# Designing a nanobody against a DUF2019 protein

The target was a DUF2019 domain-containing protein from Eubacteriales.

Target sequence: MEQVQRLIEEFITACMRLQESEEAGDYKTTNLQYDKLKKIRANLRTIGKHAFEEIIPLISNENIYVRYNAAFSIIPIEPEKARNTLNEIANSRGIIAFTSKMTLQEWDNGNLKFD

Starting nanobody, numbered sequentially along the chain: QVQLVESGGGLVQAGDSLRLSCAASGRTFSTYVMGWFRQALGKEREFVAVISTTGGITYYTDSVKGRFTISRDNAKNTVYLQMNSLKPEDTAVYYCARDDLNTPYPFLFDGVYTYWGQGTQVTVSS

The predicted pose of the binder on its target:
């Protein structure tokens, strides 16, 4: 429980750092945070299904990068919630809206790959 | 084994156009997102353009928007970068890249891409 809560807090922090680095054009930091999110998902899966499911509530987080990364992460387990969230983000502005549009298109085409 | 080979670079004058090509080996080219990146001497590699698997969605860095066009021909396993109105600041080695990772992600960042070409030099004199 405490380990899972820490991983979820790290997930949120990594997403907020992604927003900062992307807006600053800091590609090295952005890549590091995406790698960190991949590791956090792997660690949550290793703990168990209930631990990974703790990502689901993050689709309602106030930060759009948290919402995007949470929605993408839960596609295999909550596809309807993920799609609804990705559509909402895709109708917004900026790089994250473009990323969400691309994600949805590649998902519909059967080309999206999951870790 | 995947190989990406860029071509079409060269020395040109400001205002000129160039078309870069990236030939990809291997099967299933149409299932991968492709990107172009560039690296000027002494700088970090930066995003230029990205294209979806079908070609229907594209995105460009602000400095090239309206001047560069990314396209792909899935029948020929090739991605292109048409570069118009070239400026001295476009001088760089240009790389194509292919995303093979199962990551959720902004295809704008080089860490998303698994395979890279060797690069082609573009030099724009004033």
């Amino acid at each position: 429980m405490e380990q899972v809560q820490r991983l979820i807090e790290e997930f949120i922090t990594a997403c907020m750092r992604l927003q900062e680095s992307e807006e600053a054009g800091d590609y090295k930091t952005t890549n590091l945070q995406y790698d960190k999110l991949k590791k956090i998902r792997a660690n949550l899966r290793t703990i168990g299904k209930h631990a990974f499911e703790e990502i689901i509530p993050l689709i309602s987080n106030e930060n759009i990068y948290v919402r995007y990364n949470a929605a993408f992460s839960i596609i295999p387990i909550e596809p309807e919630k993920a799609r609804n969230t990705l559509n909402e983000i895709a109708n917004s502005r900026g790089i994250i809206a473009f990323t969400s549009k691309m994600t949805l298109q590649e998902w519909d085409n059967g080309n999206l790959k999951f870790d | 084994q995947v190989q990406l080979v860029e071509s079409g670079g060269g020395l040109v004058q400001a205002g000129d156009s160039l078309r870069l090509s990236c030939a990809a080996s291997g099967r299933t080219f149409s299932t991968y997102v492709m990107g172009w990146f560039r690296q000027a001497l002494g700088k970090e590699r930066e995003f230029v353009a990205v294209i979806s698997t079908t070609g229907g969605i594209t995105y460009y860095t602000d400095s090239v928007k309206g001047r560069f066009t990314i396209s792909r021909d899935n029948a020929k396993n090739t991605v292109y970068l048409q570069m118009n109105s070239l400026k001295p600041e476009d001088t760089a080695v240009y790389y194509c890249a292919r995303d093979d990772l199962n990551t959720p992600y902004p295809f704008l960042f080089d860490g998303v891409y698994t395979y890279w070409g060797q690069g082609t030099q573009v030099t724009v004199s004033s």

All structures and binding outcomes here were predicted computationally, and none was measured.

1. N102F replaced a CDR3 asparagine that rested against the target's Lys113. Predicted binding was essentially unchanged, so the starting nanobody remained the reference, the best design so far. The phenylalanine only grazed target Phe72, Lys113 and Phe114, apparently burying little.

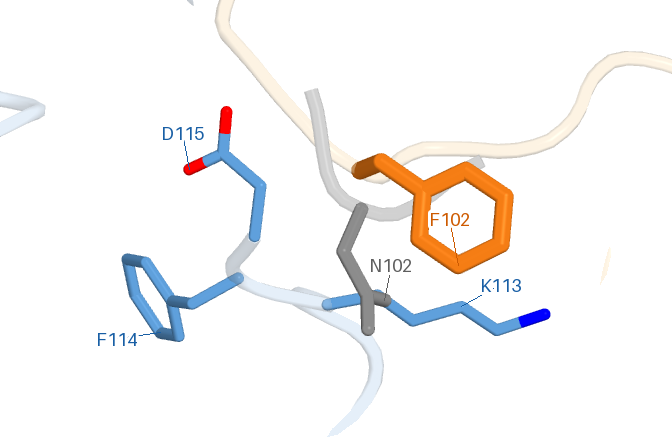
N102F beside target Lys113, Phe114 and Asp115, with the old side chain gray, the new one orange and target residues blue. Each close-up shows one of several predicted models, with close polar atoms joined by dashes; the text goes by what most predictions agree on, which may be fewer bonds.

2. T53I/F107M/F109W changed Thr53 in CDR2, hydrogen-bonded to target Glu106 and Asn111, and two CDR3 rings: Phe107 on target Met102, and Phe109 among target Glu22, Tyr27, Thr30 and Tyr34. Predicted affinity fell. The complex could not be modelled reliably, though losing the threonine hydroxyl may have contributed.

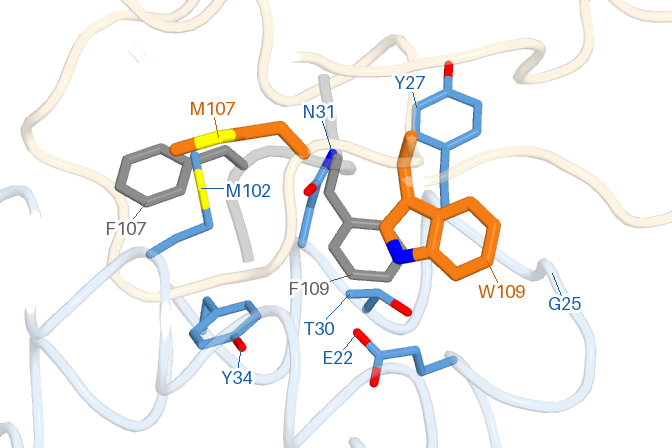
F109W and F107M with target Glu22, Tyr27, Tyr34 and Met102.

3. Y32Q swapped a CDR1 tyrosine that just brushed target Lys113. The design scored about level with the reference and was not kept. Gln32 made no lasting contact, suggesting a peripheral position.

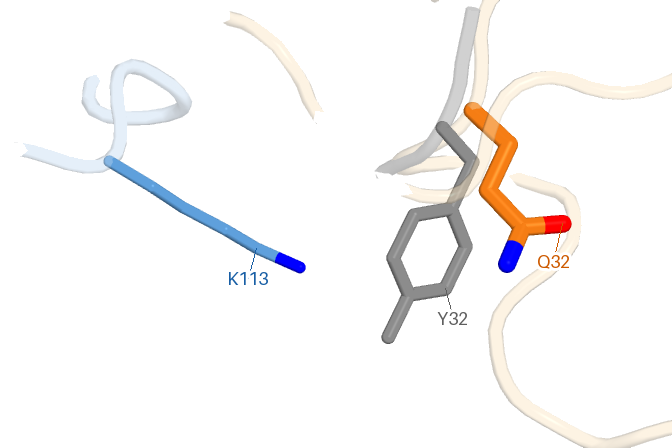
Y32Q near target Lys113.

4. V50L/D100Y/Y105F altered CDR2's Val50, against target Phe98 and Met102, and CDR3's Asp100, near target Lys113. It also changed Tyr105, which lay on target Tyr34 and Phe72 and hydrogen-bonded to Arg41. By the model, this design was less likely to bind. Its placement was too uncertain to reveal why.

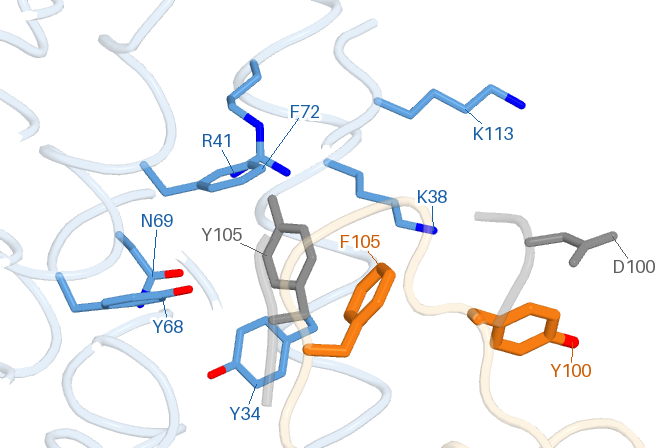
Y105F and D100Y with target Tyr34, Arg41, Phe72 and Lys113.

5. T53S/G56D/L108R changed the hydrogen-bonding Thr53, the non-contacting Gly56 in CDR2, and CDR3's Leu108, which leaned on target Ile95 and Phe98. Predicted affinity rose sharply, making this the new reference. Ser53 kept the bonds to target Glu106 and Asn111, while Asp56 skimmed Gln105. Arg108 still met target Ile95 and added a salt bridge to Glu22 and a hydrogen bond to its backbone. Arginine's greasy stem and charged tip plausibly suited this mixed surface, but no mutation was tested alone.

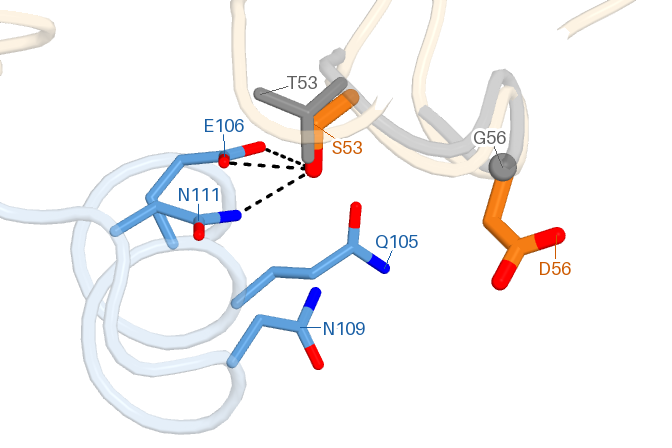
T53S and G56D with target Gln105, Glu106, Asn109 and Asn111.

6. T31K/D100Y/L101P replaced CDR1's Thr31, lightly touching target Glu106 and Asn111, along with Asp100 and Leu101. The leucine shared a backbone hydrogen bond with target Lys113. Predicted binding was reduced. Lys31 stayed marginal, while Tyr100 and Pro101 lost touch with the target. Proline has no backbone NH and restricts a loop's shape, either of which may have mattered.

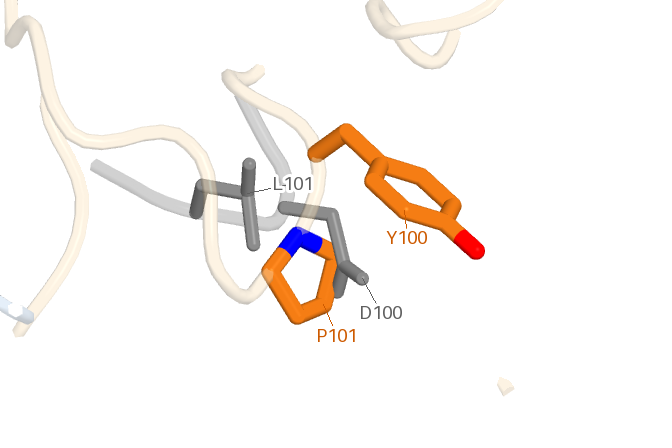
L101P and D100Y, with the old binder laid onto the new pose and no target residue close enough to draw.

7. F107R/R108Y/F109L rewrote neighbors in CDR3. Phe107 had covered target Ile95, Phe98 and Thr99, Arg108 had paired with Glu22, and Phe109 had met Glu22, Tyr27 and Thr30. The result was inferior by the score. Arg107 found no partner, Tyr108 could not form the salt bridge, and Leu109 shifted toward target Asn31 and Tyr34. Both nonpolar coverage and charge pairing probably suffered.

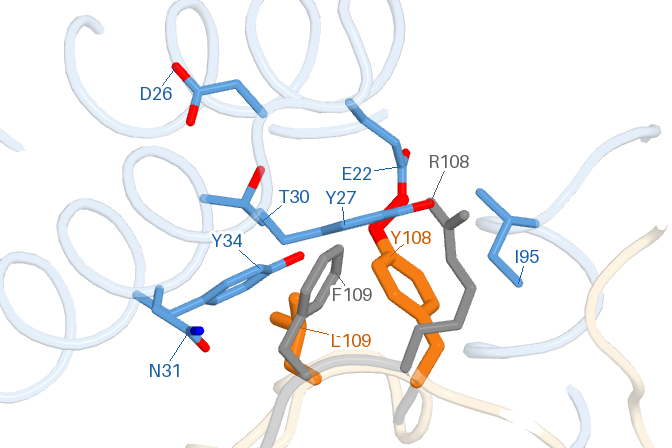
F109L and R108Y with target Glu22, Tyr27, Asn31, Tyr34 and Ile95.

8. S52E/S53G/Y105F changed CDR2's Ser52, hydrogen-bonded to target Gln105, and Ser53, bonded to Glu106 and Asn111, plus Tyr105 on target Tyr34. Predicted affinity dropped steeply. Glu52 made only packing contacts, Gly53 disengaged, and Phe105 moved toward target Tyr68, Phe72 and Thr99. Losing the serines' hydrogen bonds was a likely cause.

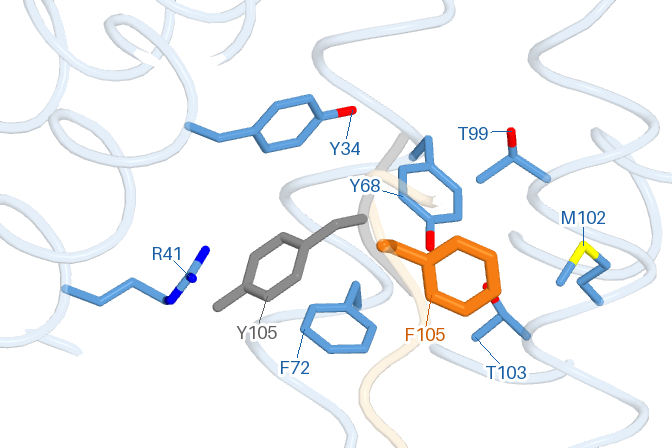
Y105F among target Tyr34, Tyr68, Phe72 and Thr99.

9. L101E/F109Y/D110K replaced Leu101, backbone-bonded to target Lys113, Phe109, against Glu22, Tyr27 and Thr30, and CDR3's Asp110, hydrogen-bonded to Asn31. The mutations were predicted to weaken binding. Glu101 and Lys110 lost those bonds, and Tyr109 left target Tyr27 to hydrogen-bond with Asp35. The new bond apparently did not repay the losses.

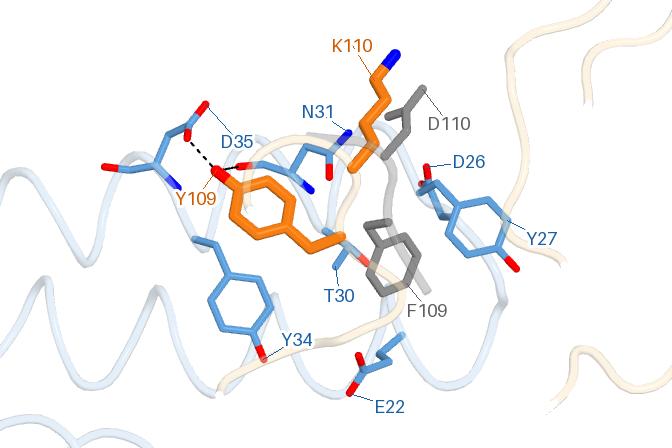
F109Y and D110K with target Tyr27, Asn31, Tyr34 and Asp35.

10. I57K/Y59F/D100L changed Asp100 and two CDR2 residues: Ile57, on target Lys101, Met102 and Gln105, and Tyr59, on Ile95 and Phe98. This design was far less likely to bind, by the model. No dependable complex emerged, though a lysine facing target Lys101 could have been repelled.

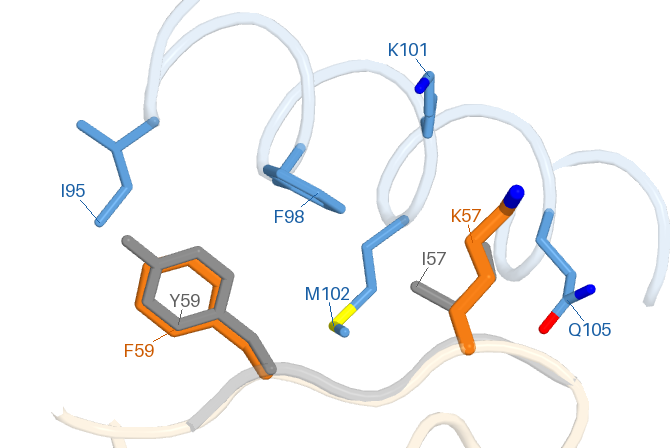
I57K and Y59F laid onto the earlier design's pose, beside target Ile95, Phe98 and Lys101.

11. P106N replaced a CDR3 proline that sat against target Thr30. Predicted binding improved, and the design became the reference. Asn106 kept that contact, reached target Tyr34 and hydrogen-bonded to the backbone of Tyr27, which proline's side chain cannot do. That bond probably helped, although the loop also rearranged, with Asp100 taking over from Leu101 in bonding to target Lys113.

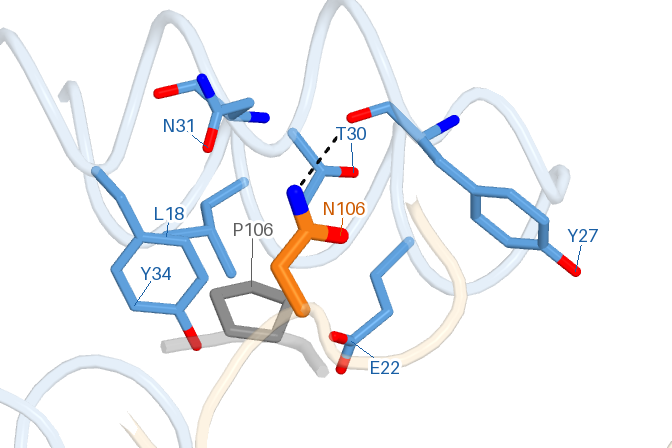
P106N with target Tyr27, Thr30 and Tyr34.

12. N102L revisited Asn102, which by now hydrogen-bonded to the backbone of target Asn111. Predicted affinity fell. Leucine lay against target Asn111 and Lys113 without the bond. This could explain why phenylalanine had been tolerated earlier, when there was no such bond to lose.

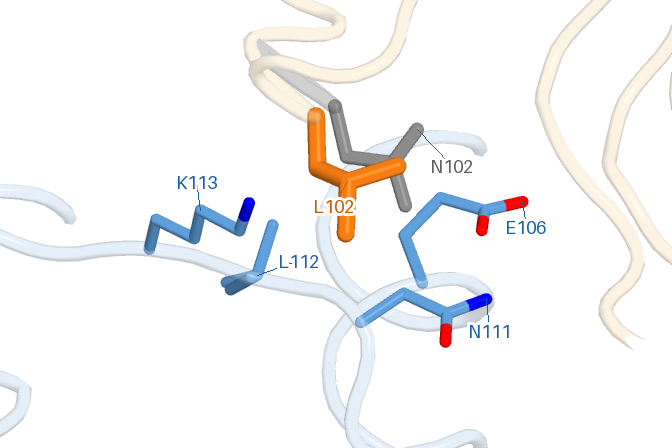
N102L beside target Asn111 and Lys113.

13. S52T/S53K/N106H changed Ser52, against target Met102, Ser53, bonded to Glu106 and Asn111, and Asn106, bonded to Tyr27's backbone. The design was far inferior by the score. Thr52 hydrogen-bonded to target Gln105, Lys53 formed a salt bridge with Glu106, and His106 bonded to Asn31. These larger residues seemingly made poor substitutes for the compact originals, whose bonds to target Asn111 and Tyr27 disappeared.

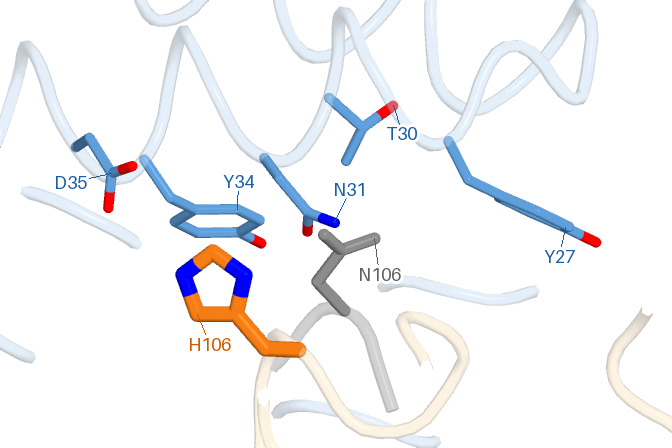
N106H with target Tyr27, Asn31 and Tyr34.

14. S52Y/F107A/R108M replaced Ser52 on target Met102, Phe107 on Ile95, and Arg108, then hydrogen-bonded to Tyr27 and the backbone of Glu22. Predicted binding was greatly reduced. Without a trustworthy structure, crowding at position 52 and lost contacts in CDR3 remained only guesses.

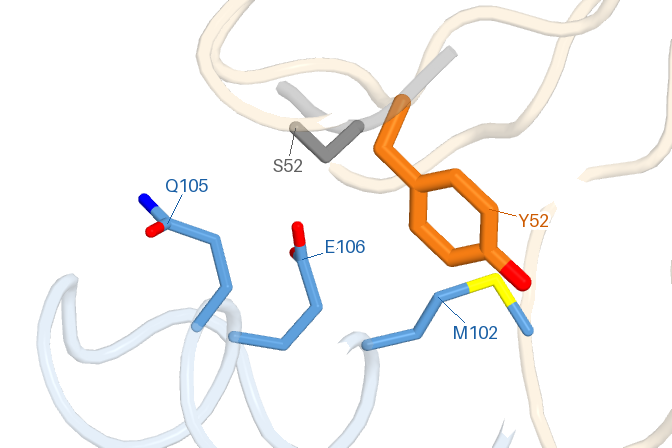
S52Y with target Met102, Gln105 and Glu106.

15. S30L/T31N/Y105I altered Ser30 and Thr31 in CDR1, both just reaching target Asn111, and Tyr105, against Tyr34 and Phe72. A large fall in predicted affinity followed. Leu30 made no contact, while Asn31 and Ile105 formed backbone hydrogen bonds with target Asn111 and Tyr34, respectively. However, the aromatic packing at 105 was gone, as was Asn106's bond to target Tyr27, perhaps outweighing those gains.

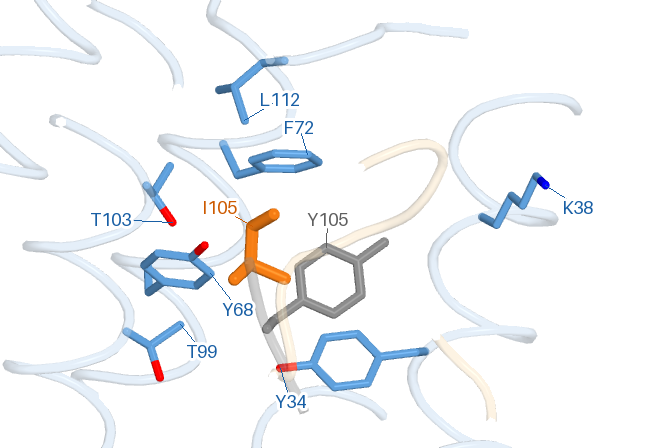
Y105I among target Tyr34, Phe72 and Thr99.

16. T54I/D100T/P104M changed CDR2's Thr54, hydrogen-bonded to target Gln105, Asp100, bonded to Lys113, and CDR3's Pro104, nestled against Met102, Thr103 and Leu112. The model rated binding less likely. Ile54 only leaned on target Gln105, Thr100 made no contact, and Met104 met Met102, Glu106 and Leu112. The missing hydrogen bonds, or a loop loosened without proline, could account for it.

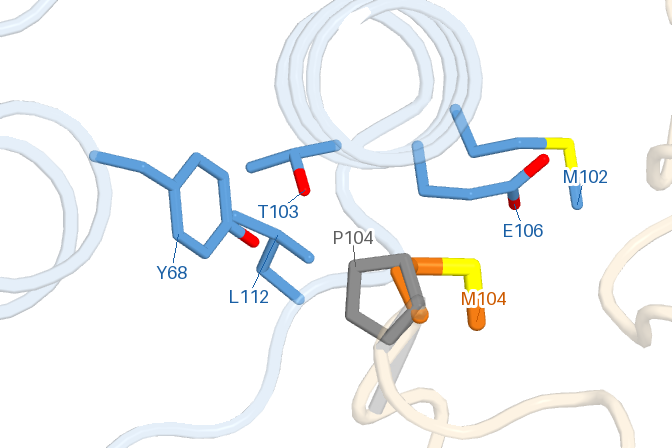
P104M with target Met102, Thr103, Glu106 and Leu112.

17. T31S/I57L/L101D replaced Thr31, at the fringe of target Glu106 and Asn111, Ile57, on Lys101, Met102 and Gln105, and Leu101, which now only brushed Lys113. The mutations were predicted to strengthen binding and were kept. Leu57 traded target Met102 for Phe98, while Ser31 and Asp101 stayed marginal, and Arg108 lost its bond to target Glu22's backbone. Leucine may have fitted better, but the contacts did not clearly explain the gain.

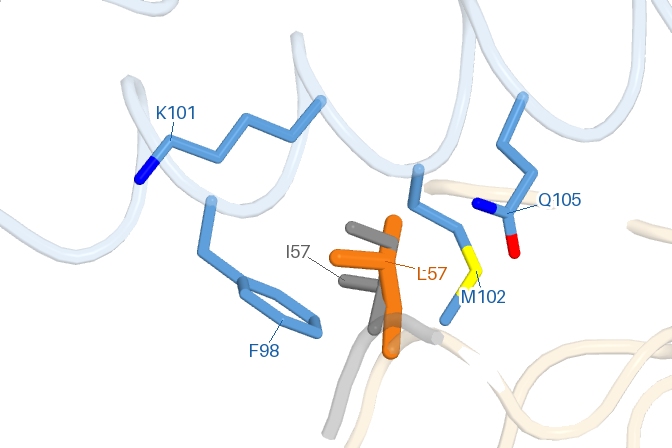
I57L with target Phe98, Lys101, Met102 and Gln105.

Design 17 was the best overall, carrying T31S/T53S/G56D/I57L/L101D/P106N/L108R. Its interface was modelled confidently, and its predicted binding was far better than the starting nanobody's.

Final sequence: QVQLVESGGGLVQAGDSLRLSCAASGRTFSSYVMGWFRQALGKEREFVAVISSTGDLTYYTDSVKGRFTISRDNAKNTVYLQMNSLKPEDTAVYYCARDDDNTPYNFRFDGVYTYWGQGTQVTVSS

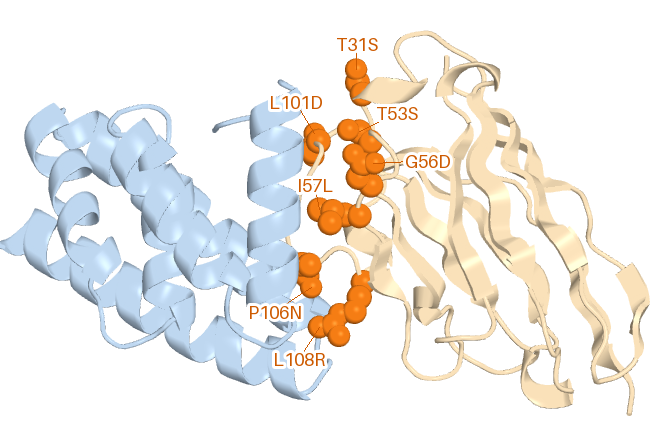
The final complex, with the target pale blue, the binder pale orange and side chains that differ from the start as orange spheres.

The predictions favor small hydroxyl-bearing residues at binder positions 52 to 54, hydrogen-bonding to target Gln105, Glu106 and Asn111. Beside them, binder Leu57, Tyr59 and Phe107 supply nonpolar surface for the target's Ile95 and Phe98 patch.

In CDR3, they favor Pro104 against target Met102 and Leu112, Tyr105 against Tyr34 and Phe72, and Phe109 against Tyr27. Polar residues complete the fit: binder Asn102 and Asn106 bond to the target backbone at Asn111 and Tyr27, Asp100 holds target Lys113, and Arg108 spans target Ile95 and Tyr27. Asn106 was the only gain isolated by a single mutation.

Designs fared worse in the model when they enlarged Ser52, removed the hydroxyl at 53 or 54, put a positive charge at 57 or 107, or replaced Asp100, Tyr105, Phe109 or Arg108. These mutations came in groups, so each warning is tentative. The clearest thing to avoid is trading an established hydrogen bond for nonpolar contact, as N102L did.